# Side-chain requirements of a minibinder against a ribonuclease J C-terminal domain

The surface covered by the binder is a largely hydrophobic β-sheet face, bordered by charged residues and flanking helices. It belongs to a ribonuclease J C-terminal domain-containing protein from the Patescibacteria group. The 67-residue minibinder lays its first and third helices across this face. All structures and outcomes described here are model predictions rather than experimental results.

Target sequence: MGDVSQVVIRDRQILAGDGMLVVVATVDGKTGAPVGSPDIISRGFVYMKSNKKLVEETRAKVKQIIKTESAKPAANDIYLKDKLRNDIGQFLYHKTQRRPMILPVIIEV

Starting binder sequence: SEEEELDRYMLRLVRMMEDGEASNREYIAMIRRLLKYDLSPEERRALRKLLKFFEAAAAEEEEEASQ

The predicted pose of the binder on its target:
């Protein structure tokens, strides 16, 4: 279900300034598998500032999503970015009750 | 403040990347500006990854243009 209420809530959270995360992940261009650890830029999302555990959990979640999606035959960058945006958003909402703006960036090497 | 200024430039980079209309040189210039701020080690590392990515993309464009 991707009902209208979830989309509206997400847009409002972006406008209300819960902050933002830029998620930078490197993938193997042939396999799509994650290479190394993802990096996270966090601005205005106070739950990341002094919470090393949450940062590491978020990195692990990003890596897990990329690994899982790279095994699927129809995966592409647009789908992967949408999946990352949605799944990381839900993960962080579960942990913090906040909805930061999430910008996934996939670098192929 | 400097932190508010950093937030504005970071949001601008985010918007540029979401819109997809900026050139590689524009991305590089923005990221280099951001790297002059007082960043956490994690933020600096992420921005350097992005910088390397866009520098490689710009170099590829220059190679194509010279052929």
């Amino acid at each position: 279900m991707g009902d209208v209420s979830q989309v509206v809530i997400r847009d409002r959270q972006i406008l209300a300034g819960d902050g933002m995360l830029v998620v930078v992940a490197t993938v193997d261009g042939k396999t799509g598998a994650p290479v190394g650890s993802p990096d996270i830029i966090s601005r205005g999302f106070v739950y990341m500032k002094s919470n090393k555990k949450l940062v590491e959990e978020t990195r692990a979640k990003v890596k897990q999503i990329i690994k899982t999606e790279s095994a699927k035959p129809a995966a592409n960058d647009i789908y992967l970015k949408d999946k990352l945006r949605n799944d990381i958003g839900q993960f962080l909402y579960h942990k913090t009750q906040r909805r930061p703006m999430i910008l996934p960036v996939i670098i192929e090497v | 403040s400097e932190e508010e200024e950093l937030d504005r430039y970071m949001l601008r980079l985010v918007r540029m990347m979401e819109d997809g209309e900026a050139s590689n040189r524009e991305y590089i210039a923005m990221i280099r500006r951001l790297l002059k701020y007082d960043l956490s080690p994690e933020e600096r590392r992420a921005l350097r990854k992005l910088l390397k990515f866009f520098e490689a993309a710009a170099a590829e464009e220059e190679e194509e243009a010279s052929q």

Each round mutates the working design, the best binder so far, and only a predicted improvement is carried forward. Mutated positions always belong to the binder.

## Round 1

With valine in place of both Met17 and Glu43, the variant is predicted to be a far weaker binder than the starting design. Met17 ordinarily rests on target Leu103 and Val105, while Glu43 lies against target Ile41 and forms a salt bridge with target Arg43. The variant cannot be placed reliably. Valine's short reach and low helix propensity could matter at either site.

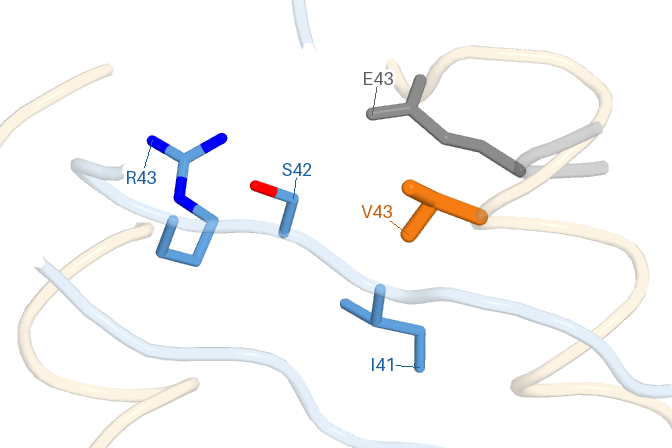
Valine (orange) in place of binder Glu43 (gray), with target Ile41, Ser42 and Arg43 in blue. In every panel, a dashed line is a polar contact in that particular model; the text follows the consensus of the predictions, so the two can differ.

## Round 2

With aspartate in place of Glu18 and isoleucine in place of Glu42, modelled binding is much worse than that of the working design. Glu18 normally contacts target Met101, whereas Glu42 only grazes target Ile40 and Arg59. No dependable complex emerges to show which mutation is responsible.

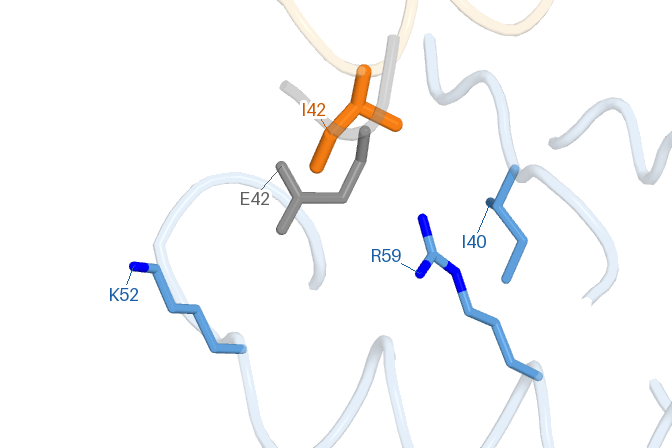
Isoleucine in place of Glu42, with target Ile40, Lys52 and Arg59.

## Round 3

For alanine in place of Glu42 and isoleucine in place of Leu47, predicted affinity declines. Ala42 has no stable partner, and Ile47 preserves the contact with target Ile41. Binder Lys49 gains target Ile107, but binder Glu43 and Arg45 lose their packing against target Ile41 and Asp39, respectively, suggesting that the third helix sits less snugly.

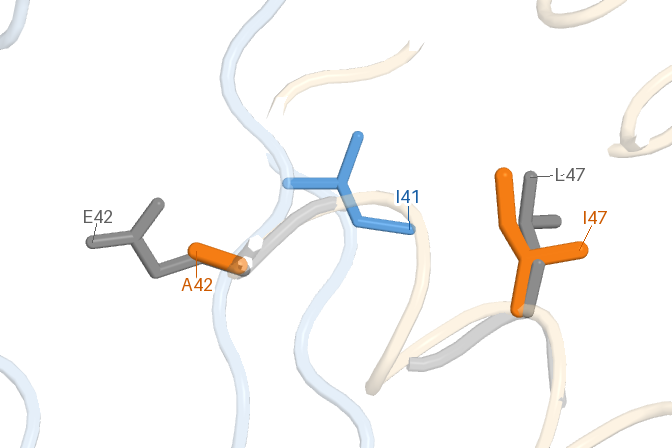
Alanine in place of Glu42 and isoleucine in place of Leu47, with target Ile41 and the old binder overlaid on the new pose.

## Round 4

Alanine in place of both Glu18 and Arg45 appears in the model to impair binding severely. The mutations remove the side chains that meet target Met101 and pair with target Asp39, and no convincing binding mode remains. Any relief of the repulsion between binder Arg45 and target Arg59 seems insufficient to compensate.

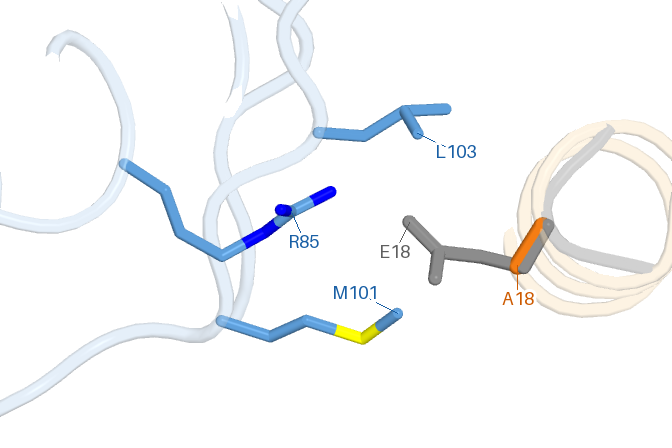
Alanine in place of Glu18, overlaid on the earlier pose, with target Arg85, Met101 and Leu103.

## Round 5

Bearing glutamate in place of Leu6 and asparagine in place of Ala46, the binder is expected to bind far less strongly. In the working design, Leu6 leans on target Arg43, and Ala46 fits against target Val24, Asp39 and Ile41. The variant's placement is uncertain, but a larger polar group may crowd position 46, and position 6 loses its hydrophobic character.

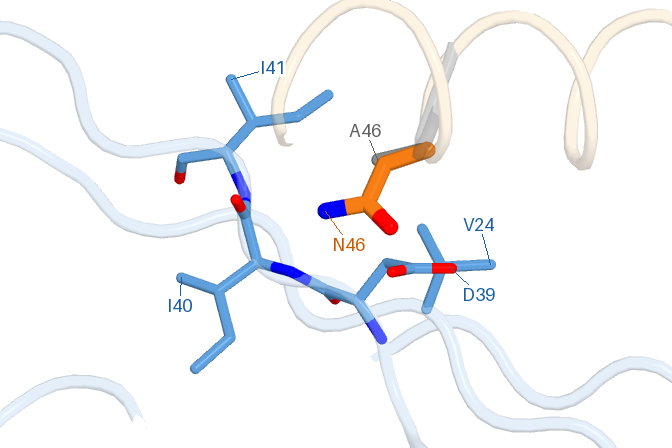
Asparagine in place of Ala46, overlaid on the earlier pose, with target Val24, Asp39, Ile40 and Ile41.

## Round 6

Asparagine in place of Glu43 is the only mutation, and computed binding deteriorates sharply. The shorter, neutral amide cannot reproduce the salt bridge to target Arg43, and the complex is no longer well defined. In this sequence, the binder appears to depend on glutamate's charge, its reach, or both.

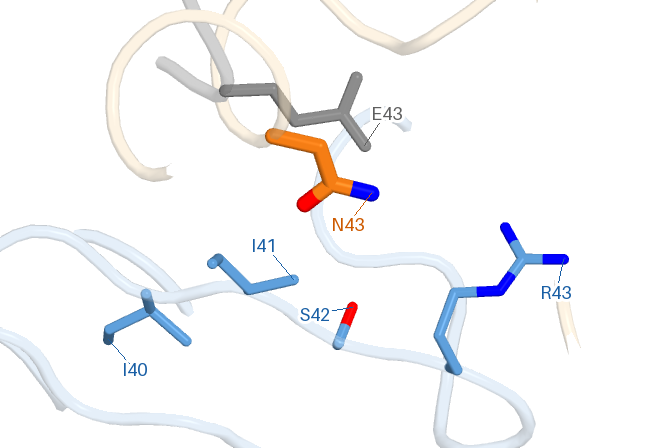
Asparagine in place of Glu43, with target Ile40, Ile41, Ser42 and Arg43.

## Round 7

The variant with isoleucine in place of Leu6 and methionine in place of Glu43 is predicted to be a much weaker binder. Ile6 still touches target Arg43, and Met43 lies against target Ile41 and Arg43. Packing thus survives without the salt bridge, which points to the lost charge, although Ile6 may contribute.

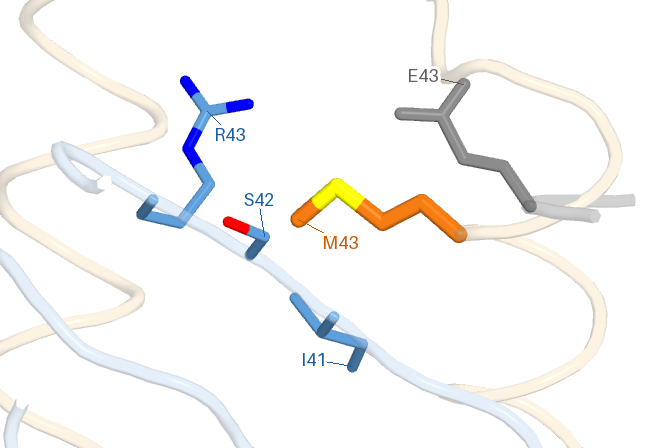
Methionine in place of Glu43, with target Ile41, Ser42 and Arg43.

## Round 8

With glutamate in place of Asp7 and arginine in place of Met17, modelled binding is far worse than that of the working design. Despite keeping the charge, Glu7 loses the salt bridge to target Arg43. Arg17 retains target Leu103 but gives up Val105 and approaches target Lys81, which probably repels it. Binder Glu18 also loses target Met101.

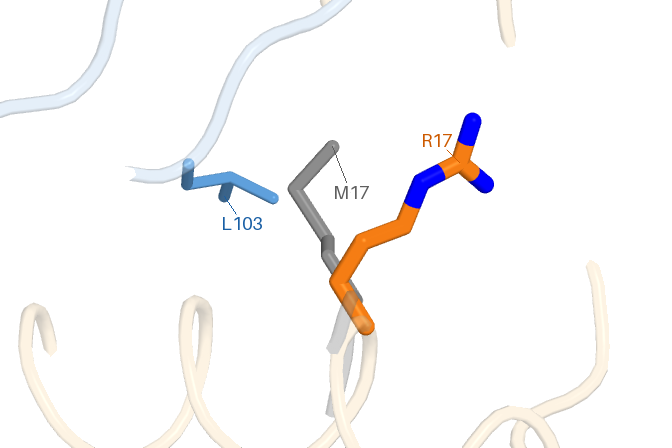
Arginine in place of Met17, with target Leu103 and the old binder overlaid on the new pose.

## Round 9

For methionine in place of Leu11 and aspartate in place of Glu42, predicted affinity improves. Where leucine reaches only target Met20, the longer, flexible methionine also meets Asp11, Ile14 and Leu15 on a target helix. Asp42 turns a marginal contact into a salt bridge with target Arg59.

Elsewhere, binder Arg15 gains target Val7, while binder Met10, Val14 and Met17 lose target Met20, Met101 and Val105, respectively. Either mutation could account for the net benefit, and both enter the working design.

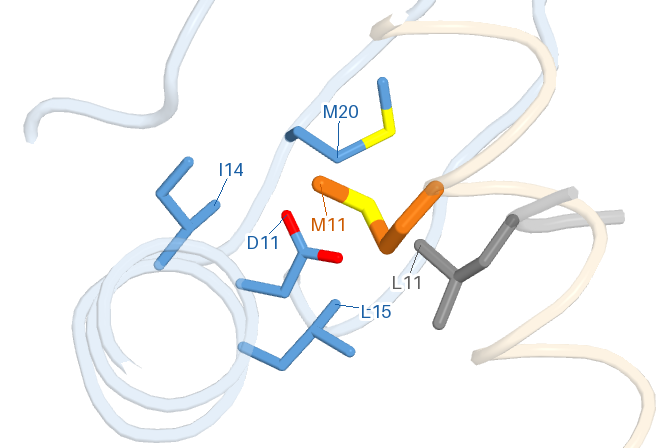
Methionine in place of Leu11, with target Asp11, Ile14, Leu15 and Met20.

## Round 10

Leucine in place of Glu43 appears in the model to impair binding greatly, leaving no reliable arrangement of the complex. Leucine might suit target Ile41, but it offers no polar partner to target Arg43 or the nearby backbone. Hydrophobicity alone seems inadequate here.

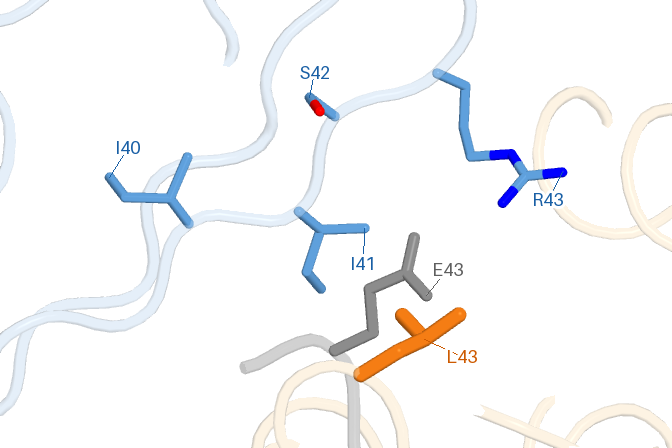
Leucine in place of Glu43, with target Ile40, Ile41, Ser42 and Arg43.

## Round 11

Bearing leucine in place of Asp42 and tryptophan in place of Glu43, the binder is expected to bind much less strongly. The acids that pair with target Arg59 and Arg43 disappear together, and the bulky indole may be hard to accommodate. The modelled complex is too uncertain to separate these effects.

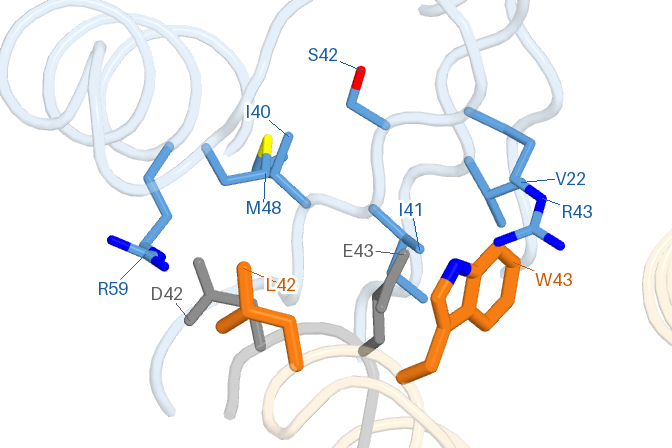
Tryptophan in place of Glu43 and leucine in place of Asp42, with target residues including Ile41, Arg43 and Arg59.

## Round 12

With histidine in place of Phe53, computed binding improves over the working design, and the mutation is retained. Both rings rest on target Ile107, so the contacts do not explain the advantage of the smaller, more polar one.

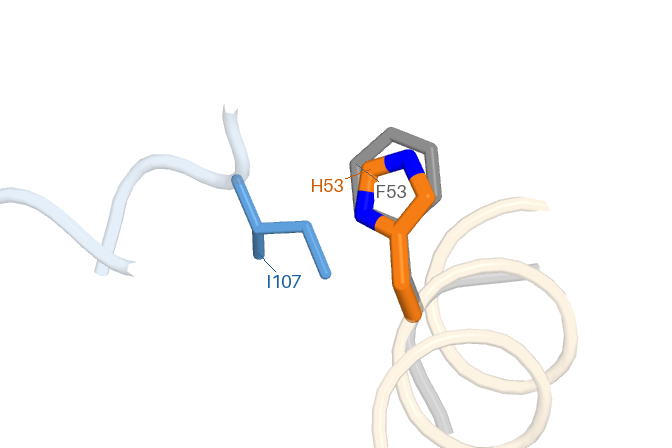
Histidine in place of Phe53, with target Ile107.

## Round 13

The variant with leucine in place of Glu18 and methionine in place of Leu47 is predicted to be a weaker binder. Leu18 keeps target Met101 and adds Leu103, but forfeits the salt bridge that Glu18 by now makes with target Arg10. Met47 only brushes target Ile41, and binder Lys49 loses target Val24. These losses plausibly outweigh the added hydrophobic contact.

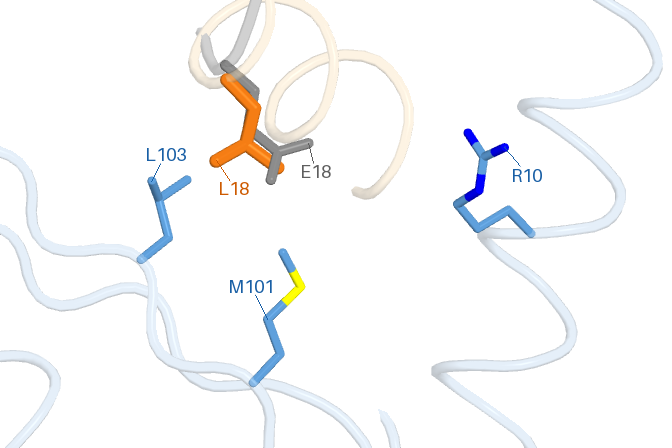
Leucine in place of Glu18, with target Arg10, Met101 and Leu103.

## Round 14

With leucine in place of Met17 and asparagine in place of Glu43, modelled binding is better than that of the working design, and both mutations are kept. Leu17 holds target Leu103 and recovers Val105. Asn43 stays against target Ile41 and trades the salt bridge for a hydrogen bond to the backbone of target Ser42. Target Leu103 now meets binder Glu18 instead of Val14, and binder Asp42 loses its bridge to target Arg59.

The same asparagine is strongly disfavored in round 6, so its effect seems to depend on context. Leu17, the mutations retained earlier, or both may allow the binder to dispense with the charge.

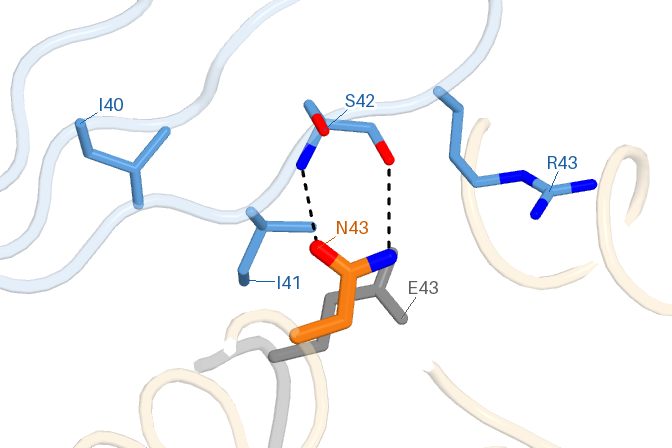
Asparagine in place of Glu43, with target Ile40, Ile41, Ser42 and Arg43.

## Round 15

For asparagine in place of Arg45 and tryptophan in place of Ala46, predicted affinity falls steeply. The salt bridge from Arg45 to target Asp39 is removed, and tryptophan probably cannot fit where alanine meets target Asp39 and Ile41. As in round 5, a variant with a larger residue 46 finds no settled position, though neither round isolates that change.

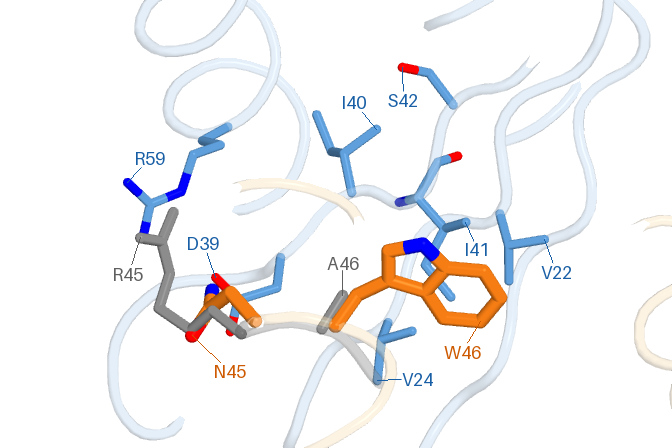
Tryptophan in place of Ala46 and asparagine in place of Arg45, overlaid on the earlier pose, with target residues including Val24, Asp39, Ile41 and Arg59.

## Round 16

Asparagine in place of Ser66 appears to have essentially no effect on predicted binding. Neither side chain makes a lasting target contact from this position near the binder's C-terminus, and serine stays.

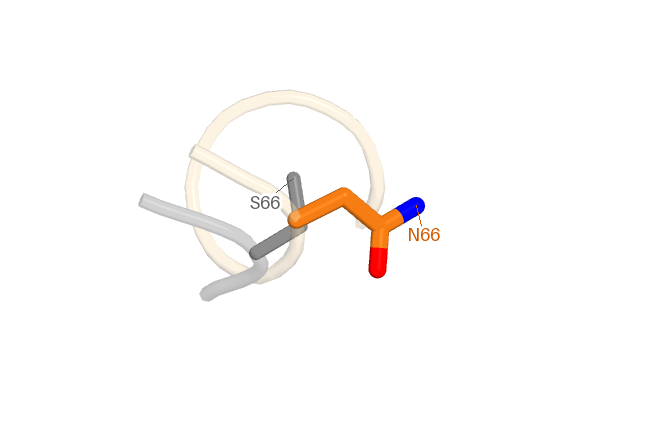
Asparagine in place of Ser66, with no target residue near enough to be drawn.

## The final design and the target's preferences

The best design overall comes from round 14 and is predicted to bind far better than the start, with a confidently modelled interface. It carries methionine in place of Leu11, leucine in place of Met17, aspartate in place of Glu42, asparagine in place of Glu43 and histidine in place of Phe53.

Final binder sequence: SEEEELDRYMMRLVRMLEDGEASNREYIAMIRRLLKYDLSPDNRRALRKLLKHFEAAAAEEEEEASQ

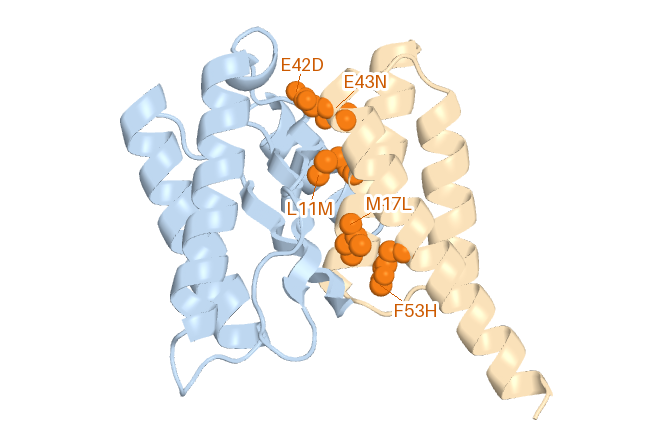
The final complex, with the target in pale blue, the binder in pale orange and side chains that differ from the start as orange spheres.

The predictions favor hydrophobic coverage of the sheet and its neighboring helix. On the binder's first helix, Met11 spans target Ile14, Leu15 and Met20, and Leu17 covers target Leu103 and Val105, with binder Met10 and Val14 packed alongside. On the third helix, a small Ala46 and Leu47 meet target Ile41, Leu50 covers target Val24, and histidine is preferred to phenylalanine beside target Ile107.

Around this core, the favored designs match the target's charges. Binder Glu3 and Asp7 pair with target Arg43, Glu18 with target Arg10, Arg15 with target Asp11, and Arg45 and Lys49 with target Asp39, although none of these pairs is tested alone. Binder position 43 is best served by a side chain that both packs and makes a polar bond: glutamate, or asparagine in the final sequence context.

The predictions argue most clearly against a hydrophobic residue at binder position 43. On the weaker evidence of paired mutations, they also discourage bulk at 46, valine or arginine at 17, and replacement of Glu18, Arg45 or Leu47.